Designing a minibinder for a cupin domain protein from Candidatus Methanofastidiosa

Target sequence: MPFKNLKDIEEKVIYPGYKAKFIHSENITLAHWTIEEGSSFPEHFHENEQILSVLEGKLELRIGDKTKILKQGEAAIIPPYIAHSGKAIKKTNAIDVFYPLRRDYF

Starting binder sequence: MKKKKREEKEEELLKRMDKVPRKPAKLSKEYLKRLKEGPPSDDDEPPEWFRKELKEYDRRWREIRREFIEFMAEQ

Co-folded model of the target and the binder:
């Protein structure tokens, strides 16, 4: 079914304070994040290229040795295999796009 | 109410996550140093030493992450 409604998608708790609804296409994973204020995601990396776009709130994002607090309308490109971590300064809604698919989120 | 039991199990799972080896920044820097100027093209295979480290890192992280996700889904 090519049409998706977020209301029909199960929300998963990926890490404390990090919840997401996932849409997987043939090649791409899209995540709709709801991130609680003060929640930190540990430093990690993966083969997937990632684009994170902040829709609301404030998310501090470290990519390699660079750090920035992203707010509404701001985004980041995380190249494959680059270590990154995050902390929500405020409750945050964001979209992640991954290529190739994040099969570990299925 | 079983709130205290759930908090104790969650904390146990988080402690297990903390025991996963955490060398992502160093490992990614070493990998990128071996590459010319950025992420590889589709034809560039990571070297065997990196693929082995990544596979072990991914295995350990995925194992505990899946258990945590399943636990939270049952609550």
């Amino acid at each position: 079914m090519p049409f998706k409604n977020l209301k029909d998608i199960e929300e998963k708790v990926i890490y404390p304070g990090y919840k997401a609804k996932f849409i997987h296409s043939e090649n791409i994973t899209l995540a709709h994040w709801t991130i609680e204020e003060g929640s930190s995601f540990p430093e990690h990396f993966h083969e997937n290229e990632q684009i994170l776009s902040v829709l609301e709130g404030k998310l501090e994002l470290r990519i390699g040795d660079k750090t920035k607090i992203l707010k509404q309308g701001e985004a980041a490109i995380i190249p494959p295999y680059i270590a990154h971590s995050g902390k929500a300064i405020k409750k945050t809604n964001a979209i992640d796009v991954f290529y190739p698919l994040r099969r570990d989120y299925f | 109410m079983k709130k205290k039991k759930r908090e104790e199990k969650e904390e146990e799972l988080l402690k297990r996550m903390d025991k996963v080896p955490r060398k992502p920044a160093k490992l990614s820097k070493e990998y990128l140093k071996r590459l010319k100027e950025g992420p590889p093209s589709d034809d560039d295979e990571p070297p065997e030493w990196f693929r082995k480290e990544l596979k072990e890192y991914d295995r350990r992280w995925r194992e505990i992450r899946r258990e945590f996700i399943e636990f939270m889904a049952e609550q």

All structures and binding outcomes here are computer predictions, not measurements.

1. Problem: True or false: the binder variant L14F/F68V/I69Y would outperform the starting sequence. Solution: False, it is predicted to underperform. The mutations enlarge position 14 in the first helix and, in the second helix, shrink position 68 and enlarge position 69. Neither design has a reliably modelled placement on the target, so contacts cannot explain the decline. The starting sequence remains the parent sequence, the best so far and the basis for the next variant.

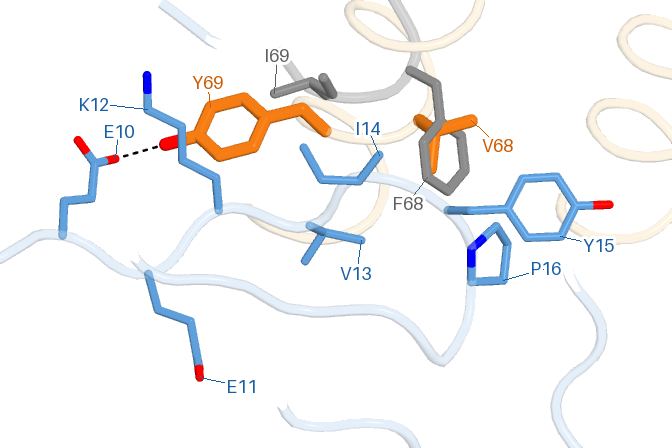
F68V and I69Y near target residues Lys12 to Pro16, with old side chains in gray, new ones in orange and the target's residues in blue. Throughout, dashed lines are the polar contacts of just the one model drawn; the text follows the consensus of the predictions, so the two can differ.

2. Problem: Is binding impaired by F68Y? Solution: Not at all; predicted binding is enhanced. The binder now settles into a defined position, with Tyr68 lying against the target's Val13, Ile14, Tyr15 and Pro16. An aromatic ring suits this largely nonpolar stretch, but phenylalanine has one too, and the contacts do not reveal why the added hydroxyl helps. F68Y enters the parent sequence.

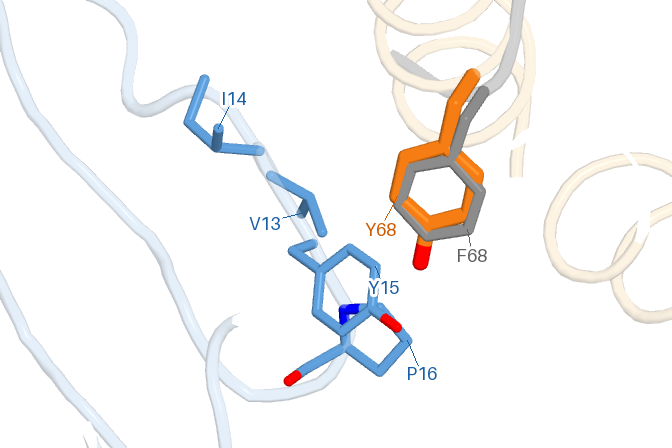
F68Y beside the target's Val13, Ile14, Tyr15 and Pro16.

3. Problem: State whether R62K/R65Q, in the second helix, is favourable or unfavourable for binding. Solution: Strongly favourable, by prediction. Binder Arg62 rests against target Asp104; Lys62 keeps that contact and adds a salt bridge to Glu47 and a hydrogen bond to Asn48, although it sits near the positive Arg102. Binder Arg65 forms a salt bridge with target Asp104 but also lies close to Arg102. Neutral Gln65 gives up both the attraction and the repulsion, stays against target Tyr105, and hydrogen-bonds to the backbone of Ile14. Binder Trp61 also shifts from target Pro42 to Phe41. Better-matched polar partners probably explain the gain, though neither mutation can be credited alone. Both are kept.

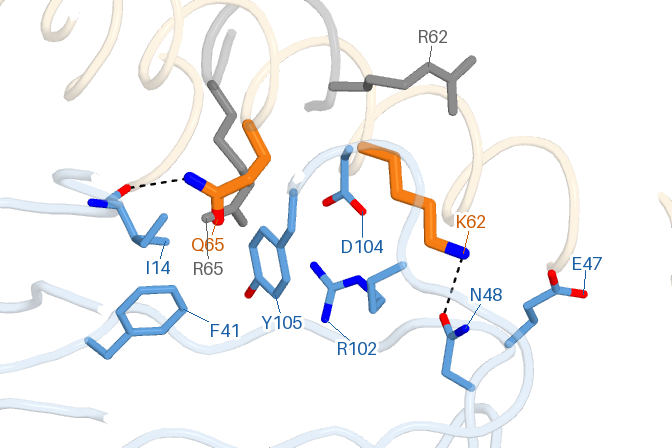
R62K and R65Q among the target's Ile14, Glu47, Asn48, Arg102, Asp104 and Tyr105.

4. Problem: Is P24G/A25V/K55R a good idea or a bad idea for binding? Solution: A good idea, as predicted affinity rises. In the first helix, binder Pro24 leans on target Phe45, which Gly24 only grazes. Val25, however, rests against target Glu43, which the smaller alanine scarcely reaches. Binder position 55 just brushes target Tyr81 as either lysine or arginine. Binder Ser28 moves from target Ile82 to Phe45, and binder Lys36 gains a salt bridge with target Asp65. The helix may be seated better, but the contributions cannot be separated. All three mutations join the parent sequence.

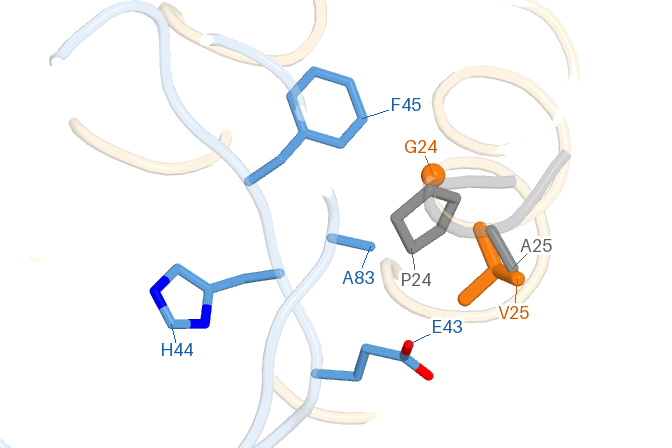
P24G and A25V beside the target's Glu43, His44, Phe45 and Ala83.

5. Problem: Before G24M/W61S/Q65V goes on an order sheet, does it hurt binding? Solution: Yes, predicted binding suffers badly, and the binder no longer has a dependable placement. Serine cannot replace the broad ring that binder Trp61 lays against target Phe41 and His44. Valine lacks the amide with which binder Gln65 can hydrogen-bond to the backbone of target Ile14. Met24 adds bulk where glycine only skims target Phe45. Any of these could contribute, and none is kept.

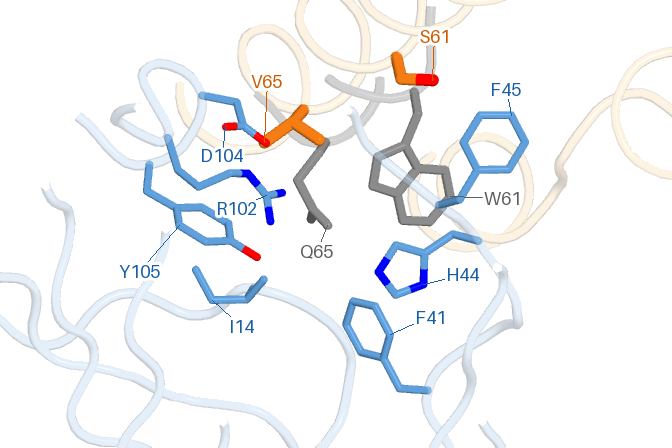
W61S and Q65V, laid onto the parent sequence's pose, near the target's Ile14, Phe41, His44 and Tyr105.

6. Problem: After the M17L/D43N/D44N mutations, does binding go down? Solution: No, it is predicted to stay level. Leu17, in the binder's first helix, lies against target Tyr15 as methionine does, suggesting that either nonpolar side chain serves. Binder loop positions 43 and 44 make no lasting target contact, whether charged or neutral. The parent sequence is unchanged.

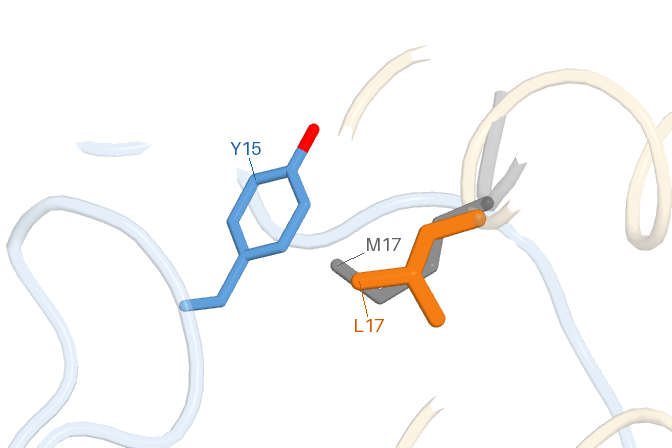
M17L beside the target's Tyr15.

7. Problem: True or false: the K29R/R59I variant would outperform the parent sequence. Solution: False, the two are predicted to roughly tie. Binder Lys29, in the first helix, has no steady partner, and Arg29 only comes near the like-charged target Arg62. Binder position 59, in the second helix, stays clear of the target as either residue. No attractive contact appears at either site, and the variant is set aside.

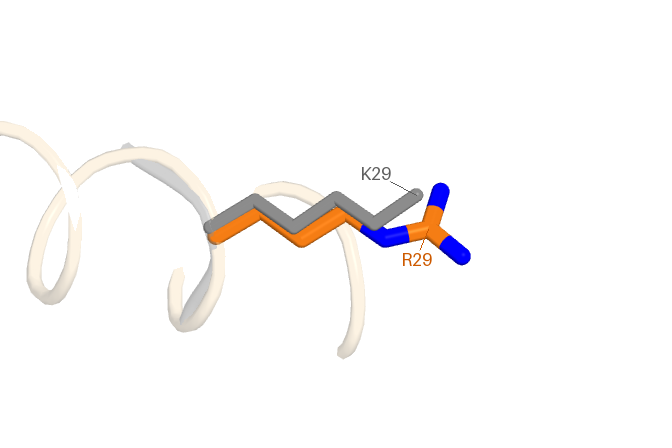
K29R, with no target residue close enough to be drawn.

8. Problem: Is binding impaired by K5E/S28L/K29R, all in the first helix? Solution: Not at all; it is enhanced in the prediction. Binder Ser28 touches target Phe45 and hydrogen-bonds to the backbone of Tyr81 and Ala83. Leu28 sacrifices those bonds but offers Phe45 a larger nonpolar surface. Binder Arg29 now forms a salt bridge with target Glu43, while still near Arg62, and position 5 remains out of contact. Binder Val25 gains contact with target Phe45 and Ala83, and binder Tyr57 hydrogen-bonds to the Phe45 backbone, while binder Tyr31 and Leu32 leave target Ile82. Since K29R brings no gain in variant 7, Leu28 may reseat the helix so that Arg29 reaches its partner, but no variant isolates this. All three are carried forward.

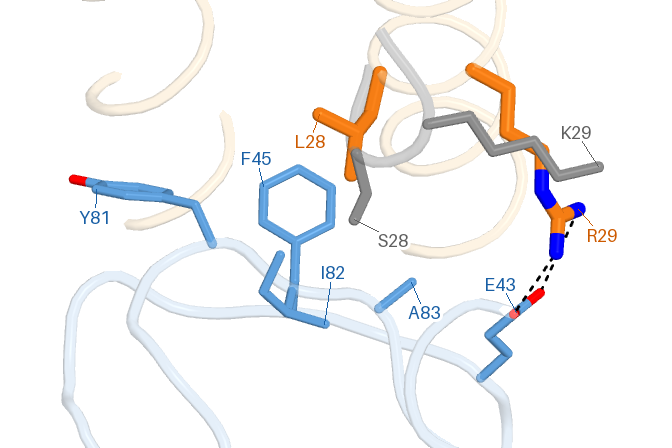
S28L and K29R near the target's Glu43, Phe45, Tyr81 and Ala83.

9. Problem: State whether P21Y is favourable or unfavourable for binding. Solution: Unfavourable, according to the prediction. Binder Pro21, in the first helix, sits against target His44, and Tyr21 reaches Pro42 as well. Binder Asp18 gains a hydrogen bond to target Tyr15, and binder Trp61 gains contact with His46 and Arg102. Yet binder Val25 loses its hold on target Phe45 and Ala83. The bulky ring probably pushes the next helical turn away from that nonpolar patch, costing more than the new contacts return. Proline stays.

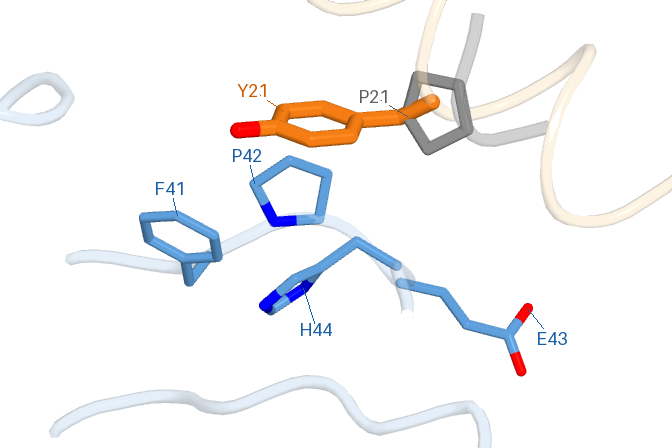
P21Y beside the target's Phe41, Pro42, Glu43 and His44.

10. Problem: Is D58K a good idea or a bad idea for binding? Solution: A bad idea; predicted binding drops sharply. Binder Asp58, in the second helix, lies against target Glu47 and hydrogen-bonds to its backbone despite their like charges. Lys58 makes a salt bridge with Glu47 but loses that close fit. Binder Lys62 also loses its hydrogen bond to target Asn48, and binder Val25 leaves target Phe45. A short side chain that accepts a backbone hydrogen bond apparently matters more here than opposite charge. Aspartate is retained.

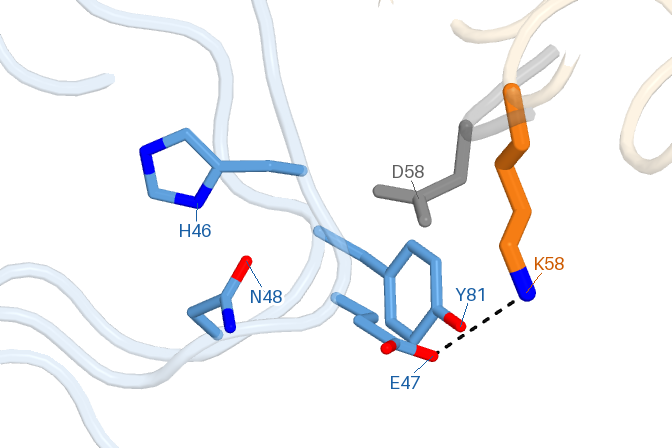
D58K near the target's His46, Glu47, Asn48 and Tyr81.

11. Problem: If E48A is up for ordering, should we expect it to hurt binding? Solution: No, it is computed to be essentially neutral. Binder position 48, in the second helix, has no persistent target contact as glutamate or alanine, so removing the charge probably leaves the interface alone. The parent sequence stands.

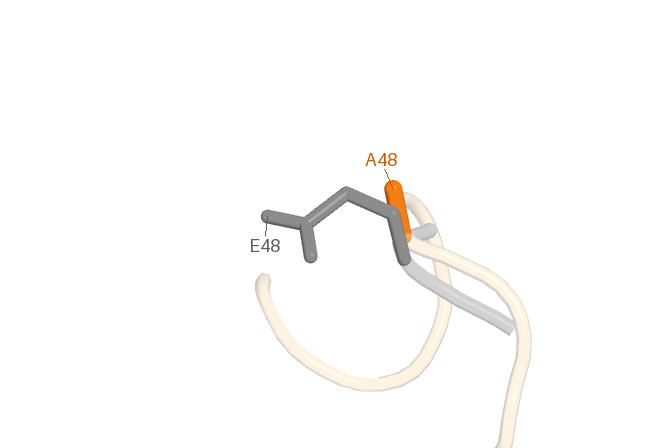
E48A, with no target residue near enough to be drawn.

12. Problem: After the E10D mutation, does binding go down? Solution: Yes, it is predicted to go down. Binder Glu10, in the first helix, just reaches target Pro16, whereas the shorter aspartate does not. Binder Gln65 also loses contact with target Tyr105. These small changes explain little, although aspartate's weaker preference for helices may contribute. Glutamate stays.

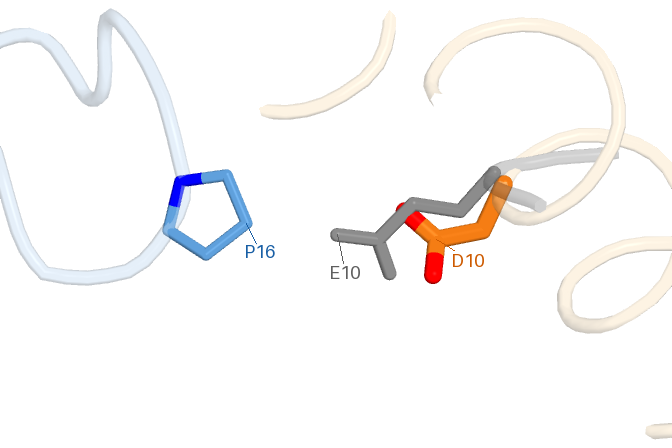
E10D near the target's Pro16.

13. Problem: True or false: the K15G/P21Y/E56G variant would outperform the parent sequence. Solution: False, it is predicted to underperform by a wide margin. Binder Tyr21 spreads beyond proline's contact with target His44 to Phe41 and Pro42. Binder Val25 again loses target Phe45 and Ala83, and binder Asp58 loses its bond to the target's Glu47 backbone. Positions 15 and 56 do not engage the target before or after, but a glycine in each helix may loosen the fold, which would explain a larger drop than with P21Y alone. None is kept.

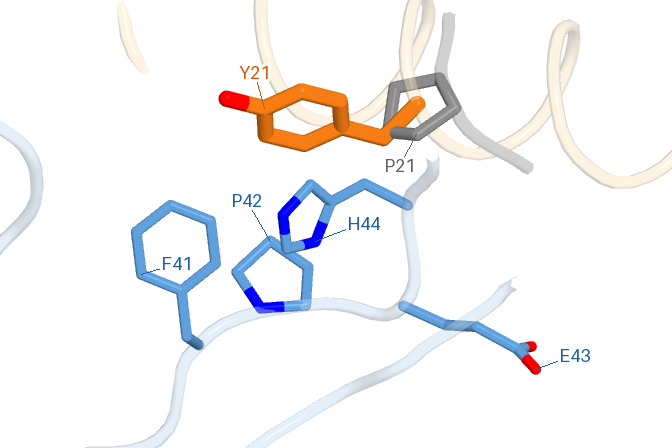
P21Y next to the target's Phe41, Pro42, Glu43 and His44.

14. Problem: Is binding impaired by P21Y/E70D? Solution: Yes, predicted binding is impaired. Binder Tyr21 adds target Pro42 to the His44 contact, while binder Val25 parts from Phe45 and Ala83 and binder Asp58 loses its backbone bond to Glu47. Position 70, in the second helix, has no stable target contact either way. The resemblance to variant 9 points to the tyrosine as the main cause. The parent sequence is retained.

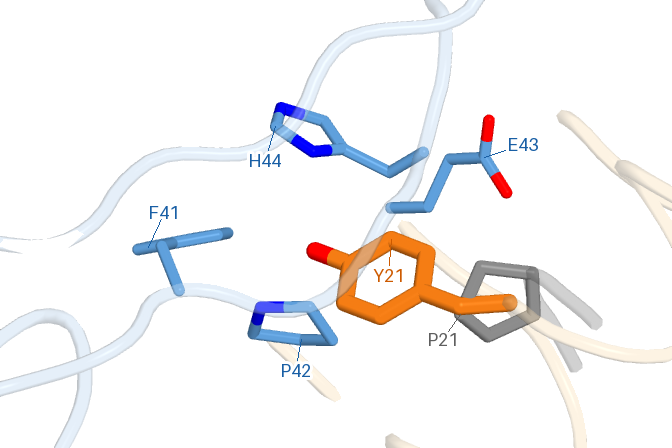
P21Y alongside the target's Phe41, Pro42, Glu43 and His44.

15. Problem: State whether P40S is favourable or unfavourable for binding. Solution: Neither; it looks neutral in the prediction. Position 40 lies in the binder's loop, where neither proline nor serine holds a target contact, so any added flexibility seems to matter little. The mutation is not adopted.

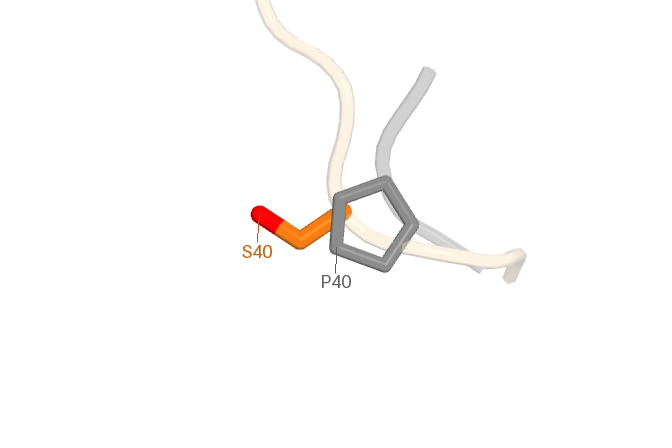
P40S, with no target residue close enough to be drawn.

16. Problem: Is L14N/V25I/L54M a good idea or a bad idea for binding? Solution: A bad idea, with a steep fall in predicted affinity. Binder Leu14 nestles against target Tyr15 and Pro16, while polar Asn14 merely grazes Pro16. Binder Ile25 keeps valine's contacts with target Glu43, Phe45 and Ala83 but loses His44. Binder Met54, like leucine, lies against target Phe45 and Tyr81. Binder Gln65 also leaves target Tyr105. Losing the nonpolar contact at position 14 is a plausible cause, though it is not tested alone. None is kept.

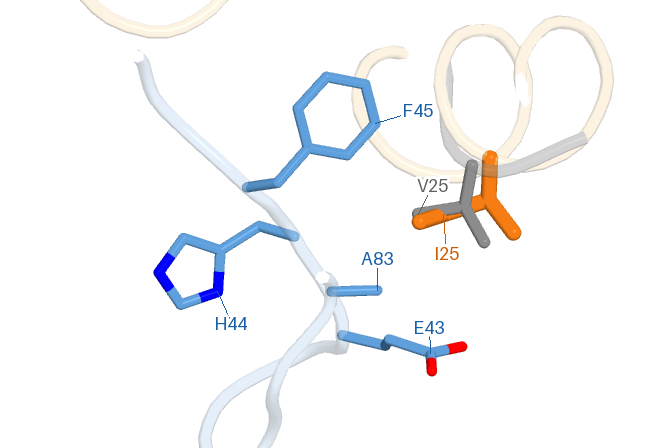
V25I beside the target's Glu43, His44, Phe45 and Ala83.

The best design overall is variant 8, which carries K5E/P24G/A25V/S28L/K29R/K55R/R62K/R65Q/F68Y. It has a confidently modelled interface and is predicted to bind far better than the start.

Final binder sequence: MKKKEREEKEEELLKRMDKVPRKGVKLLREYLKRLKEGPPSDDDEPPEWFRKELREYDRRWKEIQREYIEFMAEQ

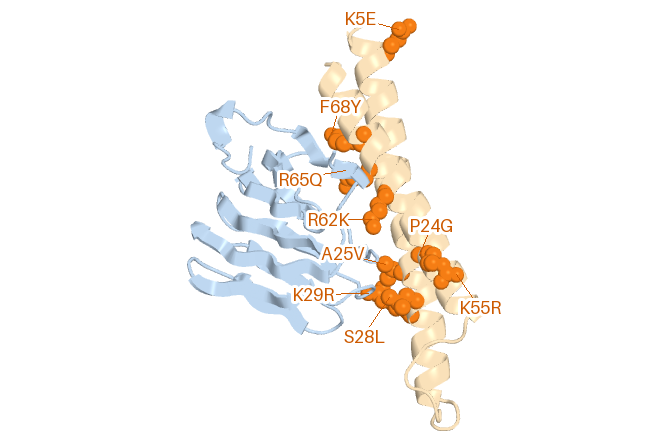
The whole final complex, with the target in pale blue, the binder in pale orange and side chains that differ from the start as orange spheres.

The predictions favour a binder that covers two largely nonpolar areas of this target. Along the target's Val13 to Pro16, they favour tyrosine at binder position 68, supported by nonpolar side chains at 14, 17, 69 and 72. Around the target's Phe41, His44 and Phe45, they favour compact Pro21 and Val25, leucines at 28 and 54, and aromatic Tyr57 and Trp61. Several of these are never varied alone, so their individual worth is uncertain.

The favoured polar contacts depend on reach as well as charge. Binder Asp58 and Gln65 hydrogen-bond to the target backbone at Glu47 and Ile14 respectively, binder Lys62 engages target Glu47 and Asn48, and binder Arg29 pairs with target Glu43.

The predictions argue against tyrosine at binder position 21, lysine at 58 and aspartate at 10. With less certainty, they disfavour a polar residue at 14, stripping away Trp61 or Gln65, and glycine at helical positions 15 and 56. Changes at the non-contacting positions 40, 43, 44, 48 and 59 appear to offer little either way.